Biochemist: The target is a helix-turn-helix domain-containing protein from Chromatiaceae, possibly just one domain of it: MQLTNAETASLLGVHPRTYRGWLATGQAAPAAVRLLAILAGFVPWVGWDGWEVERGLLFPPGYTRGGIAPGEFFALVFYRQQVSEQRRLLLEREARITQLQAEVAALDERVERLQAQRSGVARSRYRRR

The starting minibinder is: SPVVSERFQNYLAYAARLFMEMREEGVRVPRRVKRALRRLIARFDRAQADPDDEEKQERAEEALLDLIDALEEVLEEAEEAAQ

Here is the predicted structure of the unmutated complex.
């Protein structure tokens, strides 16, 4: 069963003359499709394919949990700062490890020198002469 | 002549009415409705880009009827749950 133009105008709650005007141009259809997309929670901008808004949260493509609240977008600068600080700390720790490895190597060398010096001192005592 | 037929526009108006009824009932938009709507959007955009291609118009209408079917199923399930 197909809807007549009059039935459709009634369904929409618009005057039949108004609806006939929309039909004549066909221009209402693109607007209606985009409105449905927005109301379904799709993000209509280029670069946002697959993103959805649901119950006030923004979901990346393929995510059904852990949506992003509006307040988290305001916090983005602070999150970036936190990540930067964590990276800085990791670099400092890597540098510290390198320093400690060098210190261990130096101590090992010093132990070898002191052990050789002790052995030499003991031989010197027997050369008396 | 318009890019979309009067039949398509009547079906689209009906789909919009069902969609709004679903939202008024407080029903979350189910994945099947979102998938059908995404297909409709893609096919509609392709038909708009090539208005002389009747096959693209038919594919867009097919997607629209699928959306209507999905919406009717959701509303029927909501009515049964309310009884």
């Amino acid at each position: 069963m197909q809807l007549t133009n009059a039935e459709t105008a009634s369904l929409l709650g618009v005057h039949p003359r108004t609806y006939r005007g929309w039909l004549a141009t066909g221009q209402a259809a693109p607007a209606a499709v985009r409105l449905l997309a927005i109301l379904a929670g799709f993000v209509p901008w280029v670069g946002w394919d697959g993103w959805e808004v649901e119950r006030g949260l923004l979901f990346p493509p393929g995510y059904t949990r852990g949506g992003i609240a509006p307040g988290e977008f305001f916090a983005l600068v602070f999150y970036r700062q936190q990540v930067s600080e964590q990276r800085r700390l990791l670099l400092e720790r890597e540098a510290r490890i390198t320093q400690l490895q060098a210190e261990v190597a130096a101590l090992d060398e010093r132990v070898e020198r002191l052990q050789a010096q002790r052995s030499g001192v003991a031989r010197s005592r027997y050369r008396r002469r | 002549s318009p890019v979309v037929s009067e039949r398509f526009q009547n079906y689209l108006a009906y789909a919009a009415r069902l969609f709004m009824e679903m939202r008024e009932e407080g029903v979350r938009v189910p994945r099947r409705v979102k998938r059908a709507l995404r297909r409709l959007i893609a096919r509609f955009d392709r038909a708009q880009a090539d208005p002389d291609d009747e096959e693209k118009q038919e594919r867009a209408e097919e997607a629209l009827l699928d959306l209507i079917d999905a919406l009717e199923e959701v509303l029927e399930e909501a009515e049964e749950a309310a009884q």

Structural biologist: Every structure and every effect of a sequence change here is computed, not measured.

Biochemist: The first candidate has E6R and L12A. Binder E6 hydrogen-bonds to target N5 and touches L23, while binder L12 rests on target A29, A32 and V33. What verdict would you give the pair?

Structural biologist: Very unfavourable; predicted binding falls far below the starting design, our incumbent. No reliable pose emerges. Alanine probably leaves that hydrophobic patch uncovered, though the charge reversal could also matter.

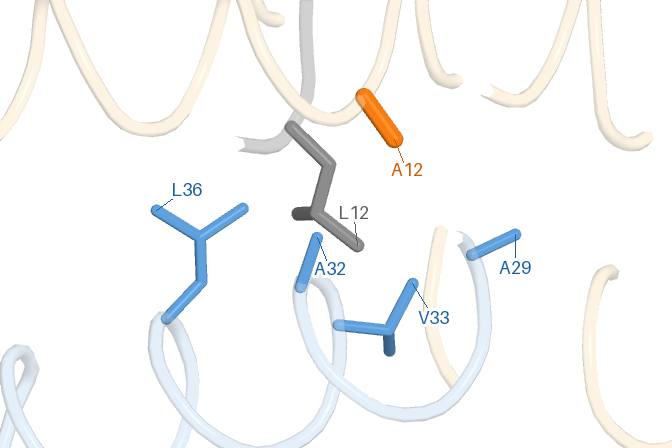
L12A beside target A29, A32, V33 and L36, with the old side chain gray, the new one orange and target residues blue. Only one of the repeated predictions is pictured each time, with dashes for its possible hydrogen bonds; the description keeps to bonds found in a majority of the models.

Biochemist: Binder N10 hydrogen-bonds to target N5, T8, Y19 and the L3 backbone, and binder R28 pairs with target E54. Do N10F and R28T do anything to binding?

Structural biologist: Yes, they are predicted to weaken it. F10 finds no lasting partner, T28 only grazes target E54 and R55, and binder E6 and Q9 lose contacts too. Phenylalanine cannot replace the amide's hydrogen bonds, nor threonine the salt bridge, so either may contribute.

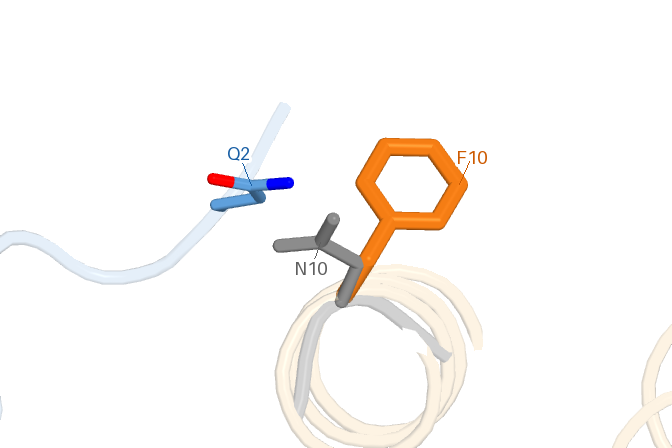
N10F near target Q2, with the old binder laid onto the new pose.

Biochemist: Binder Y14 lies against target L3 and L11, and binder L37 against target L36 and F42. Can Y14E with L37H be regarded as beneficial?

Structural biologist: No, it is strongly detrimental in the prediction, and the binder's placement becomes uncertain. Both changes bring more polar groups to greasy surfaces, which would plausibly cost hydration without repaying it.

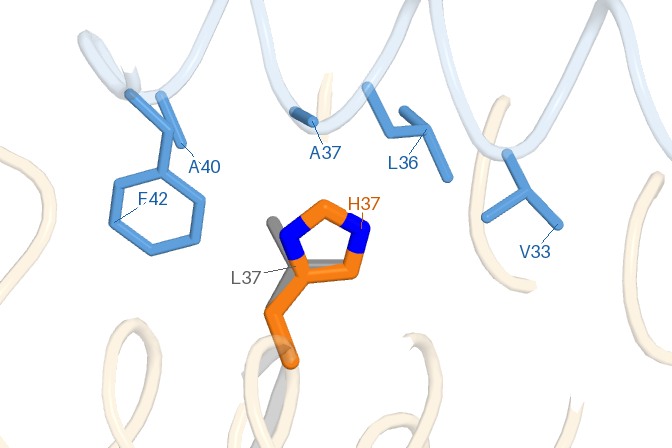
L37H laid onto the earlier pose, beside target V33, L36, A37, A40 and F42.

Biochemist: Binder Q9 makes a backbone hydrogen bond with target Y19 and touches L23; binder I41 contacts target A37 and F42. How do Q9R and I41V change affinity?

Structural biologist: They probably lower it, and there is no dependable pose to inspect. Arginine may be awkward beside a largely nonpolar patch, or the shorter valine may leave a gap.

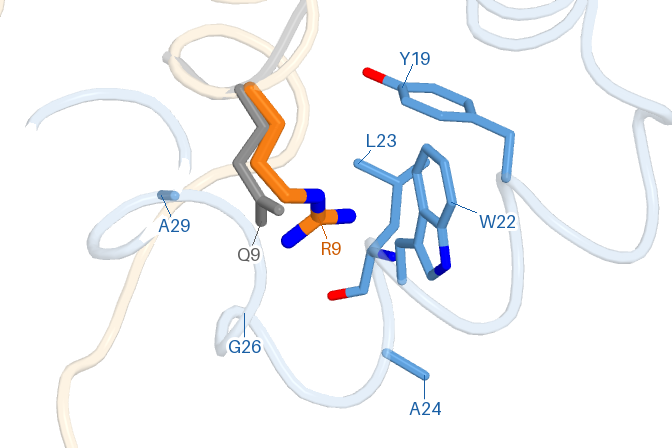
Q9R laid onto the earlier pose, among target Y19, W22, L23, A24, G26 and A29.

Biochemist: Binder R7 touches target Q2, and binder F19 covers target L36, L39 and A40. Tell me what R7S and F19V do to affinity.

Structural biologist: They lower predicted affinity. S7 has no stable contact, and V19 keeps both target leucines but misses A40. Binder Y11 gains hydrogen bonds to the target's N-terminal backbone, but binder I41 and D45 each lose a contact. Valine may be too small for this patch.

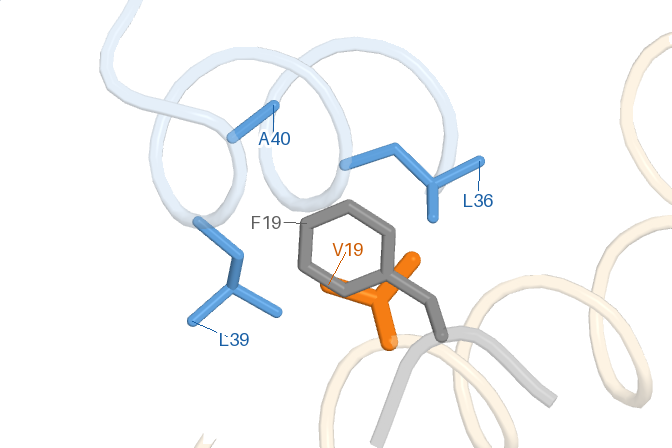
F19V against target L36, L39 and A40.

Biochemist: Take N10R with Y14L, replacing the binder's hydrogen-bonding asparagine and its tyrosine on target L3 and L11. Your verdict?

Structural biologist: Unfavourable; modelled binding goes down. The pose shifts, R10 has no consistent partner, L14 just brushes target M1, and binder E6 and Q9 lose contacts. These side chains seem a poorer fit for the target's N-terminal region.

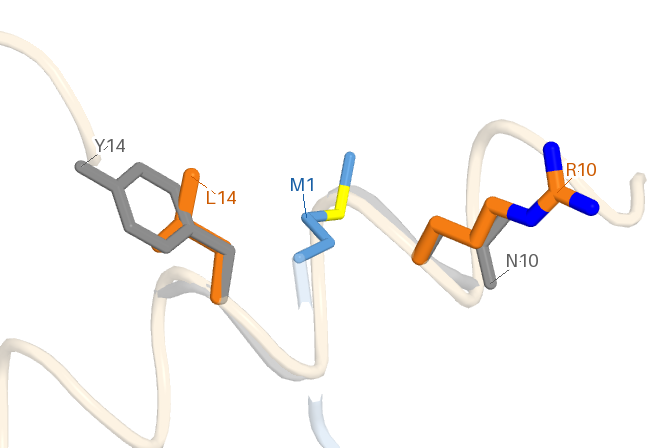
N10R and Y14L near target M1, with the old binder laid onto the new pose.

Biochemist: Binder R31 forms a salt bridge with target E52, and binder D45 with target R34. Do R31Q and D45Y affect binding at all?

Structural biologist: Yes, the prediction has them weakening it. Q31 makes no persistent contact, and Y45 only skims target P30, V33 and R34. Binder Q9 picks up target A29, but that apparently does not repay two lost charge pairs.

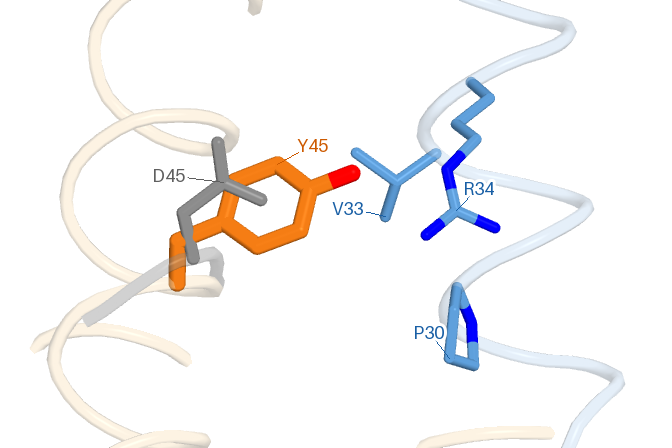
D45Y beside target P30, V33 and R34.

Biochemist: Binder P2 grazes target A24 and T25, while binder K34 lies on target F42 and pairs with E52 and E54. Is P2I with K34Y beneficial?

Structural biologist: No, it is predicted to be highly detrimental, with no trustworthy pose. I suspect K34Y more: lysine offers a nonpolar stem to the ring and a positive tip to the glutamates, and tyrosine cannot do both.

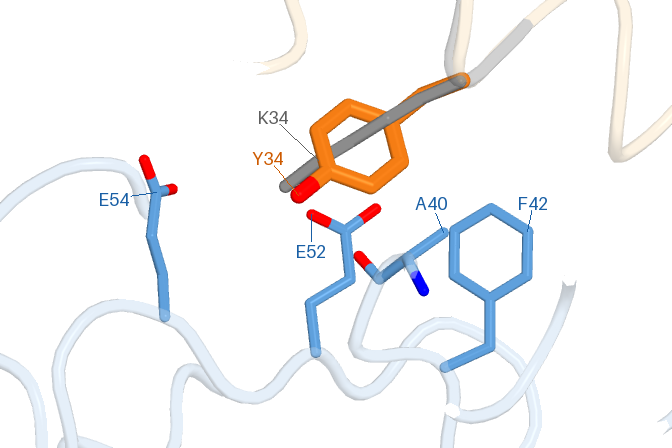
K34Y laid onto the earlier pose, beside target A40, F42, E52 and E54.

Biochemist: Now N10F comes with R38F. Binder N10 has its hydrogen-bond network, and binder R38 touches target F42 and pairs with E52. How does affinity change?

Structural biologist: It probably drops sharply, and the binder has no convincing placement. This is a larger fall than with N10F and R28T, suggesting that R38 matters more than R28.

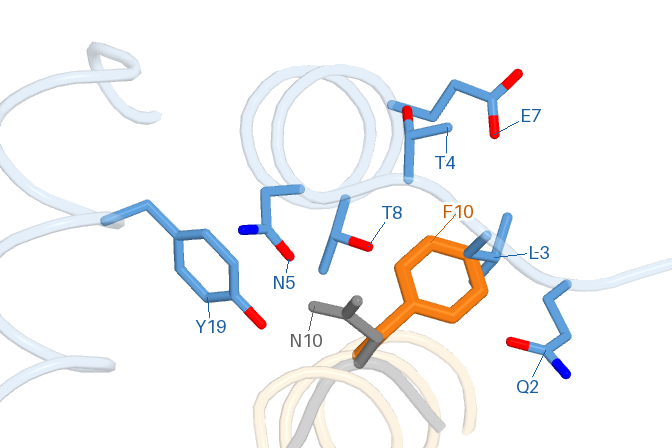
N10F laid onto the earlier pose, among target Q2, L3, T4, N5, E7, T8 and Y19.

Biochemist: Binder Q9 and N10 both contact target Y19, with Q9 also on target L23 and N10 on T8. Tell me what Q9Y and N10H do.

Structural biologist: They greatly lower predicted affinity, leaving the pose unresolved. Two neighbouring rings may crowd this surface or disrupt its hydrogen bonds.

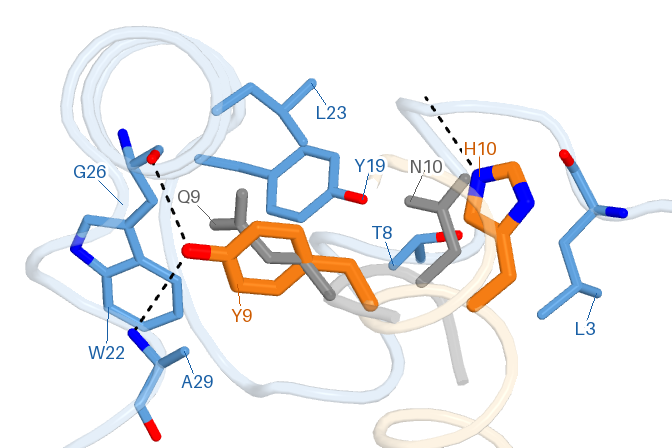
Q9Y and N10H near target L3, T8, Y19, W22, L23, G26 and A29.

Biochemist: What verdict would you give Q9I with L37F? The binder's glutamine meets target Y19 and L23, and its leucine target L36 and F42.

Structural biologist: Very unfavourable; computed binding plunges, without a credible pose. Both replacements are hydrophobic, so shape may be the trouble: isoleucine branches close to the backbone, and phenylalanine is bulkier than leucine.

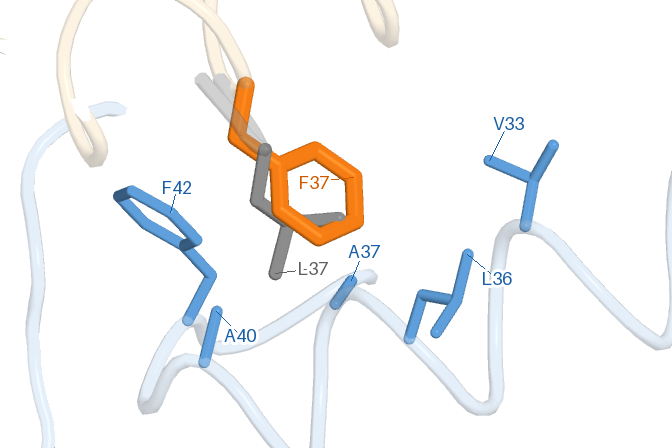
L37F beside target V33, L36, A37, A40 and F42.

Biochemist: Binder F19 sits on target L36, L39 and A40, and binder R38 on target F42 and E52. Do F19M and R38H do anything?

Structural biologist: Yes, they are expected to weaken binding. M19 keeps the same partners, but H38 loses the salt bridge and hardly reaches target F42. Binder A15 and V29 gain contacts, while I41 and D45 lose some. Histidine, shorter and mostly uncharged, is the likelier cause, though F19V accompanied those same losses.

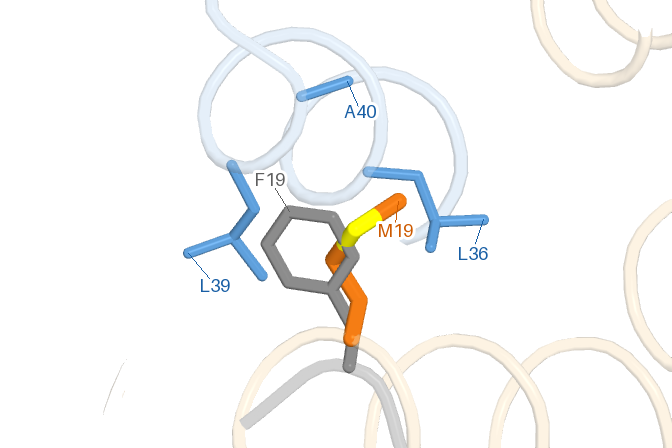
F19M against target L36, L39 and A40.

Biochemist: Can Q9W with N10T be considered beneficial? They replace the binder's contact with target Y19 and L23 and the hydrogen-bonding asparagine next door.

Structural biologist: No, they are severely detrimental in the model, which settles on no clear pose. Tryptophan may be too large, and threonine may not reach the asparagine's partners.

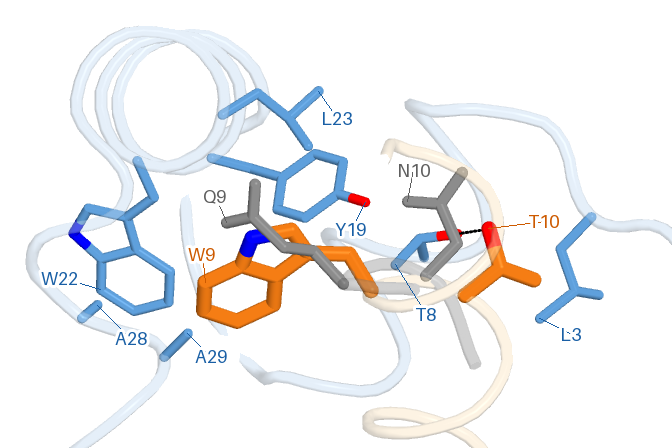
Q9W and N10T near target L3, T8, Y19, W22, L23, A28 and A29.

Biochemist: How do Q9M and M22I change affinity? Binder Q9 contacts target Y19 and L23, while binder M22 has no regular target contact.

Structural biologist: They probably raise it a great deal, and this candidate becomes the incumbent. M9 nestles against target Y19, A28 and A29; I22 stays off the interface. Binder N10, A13 and Y14 gain packing on target Q2, T8 and M1, respectively, although N10 gives up its bonds to target L3 and N5, and binder E6 leaves target L23. Slim, flexible, nonpolar methionine may fit where charged, branched or aromatic residues might not, but I22 could help indirectly.

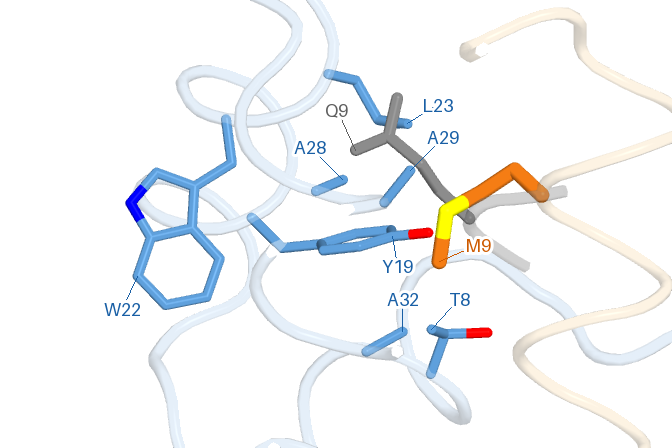
Q9M among target T8, Y19, W22, L23, A28, A29 and A32.

Biochemist: On that incumbent, binder L37 contacts target L36 and F42, and binder L67 grazes target L36. Tell me what L37G and L67S do.

Structural biologist: They lower predicted affinity drastically, and no pose is reliable. Glycine removes the packing side chain and tends to destabilize helices; serine might also loosen the binder's core.

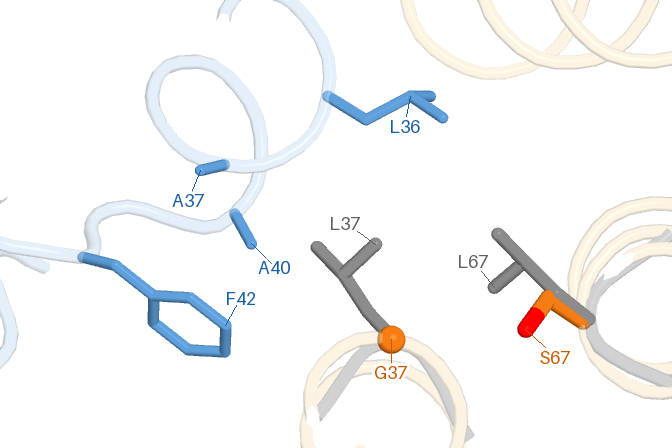
L37G laid onto the earlier pose, beside target L36, A37, A40 and F42.

Biochemist: In the incumbent, binder P2 has no lasting target contact, and binder Q48 only brushes target P30. Your verdict on P2I with Q48R?

Structural biologist: Favourable; predicted binding goes up, and both changes carry into a new incumbent. R48 packs against target P30, binder A13 gains target L3, and I2 holds no contact. Arginine's longer stem may cover the proline better, though neither change is isolated. P2I being tolerated here also points toward K34Y in the earlier pairing.

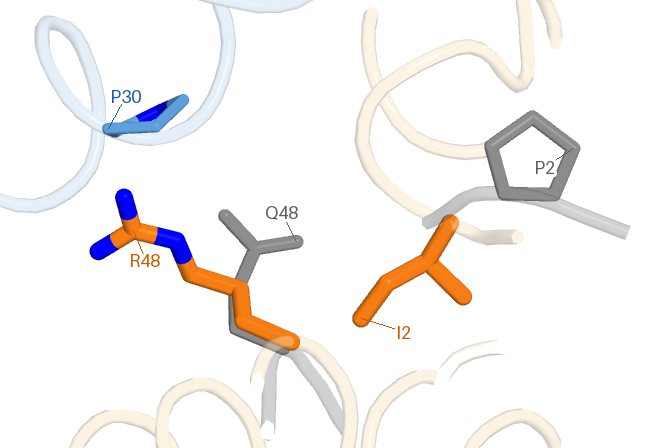
Q48R and P2I, with target P30.

Biochemist: Binder V4 now grazes target G26, and binder K56 has no stable target contact. Do V4Y and K56A do anything to binding?

Structural biologist: Not really; they are about neutral in the prediction, so the incumbent stays. Y4 rests on target G26, A56 remains uninvolved, and binder A13 loses target L3. The small gain and loss may cancel.

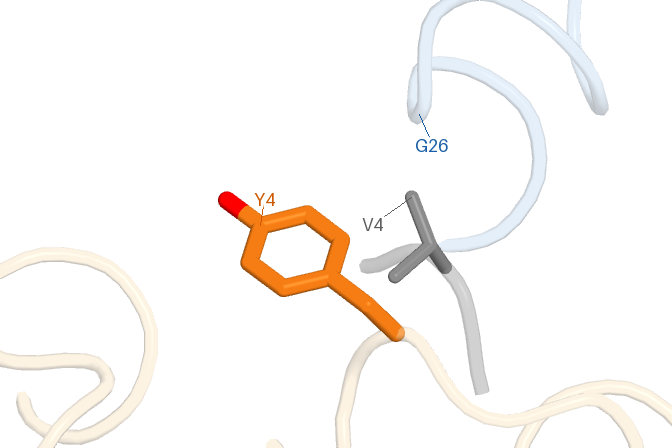
V4Y beside target G26.

Biochemist: Which design comes out best overall?

Structural biologist: The one with P2I, Q9M, M22I and Q48R, predicted to bind far better than the start, with a confidently modelled interface: SIVVSERFMNYLAYAARLFMEIREEGVRVPRRVKRALRRLIARFDRARADPDDEEKQERAEEALLDLIDALEEVLEEAEEAAQ

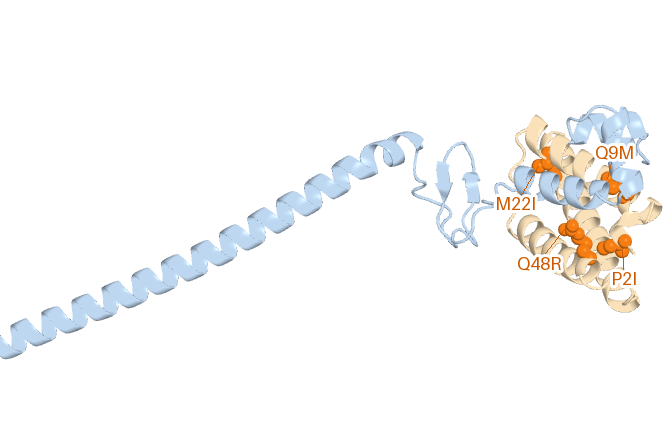
The final complex, with the target pale blue, the binder pale orange and side chains that differ from the start as orange spheres.

Biochemist: So what does this target want from a binder?

Structural biologist: The predictions favor well-fitted nonpolar side chains, with the caveat that every change came paired. On the binder's first helix, that means M9 against target Y19, L23, A28 and A29, L12 on target A29, A32 and V33, and F19 on target L36, L39 and A40. Binder N10 and Y14 are worth keeping by the target's N-terminus, since every candidate replacing either fared worse.

On the binder's second helix, they favor L37 and I41 around target F42, with binder F44 and R48 over target P30. Long, positive side chains suit the acidic strands: binder R23, R31, K34 and R38 pair with target E52 or E54, and K34 and R38 also lie on target F42.

They argue against removing those charges, shrinking the hydrophobic contacts or making them polar, and putting rings at binder positions 9, 10 or 37.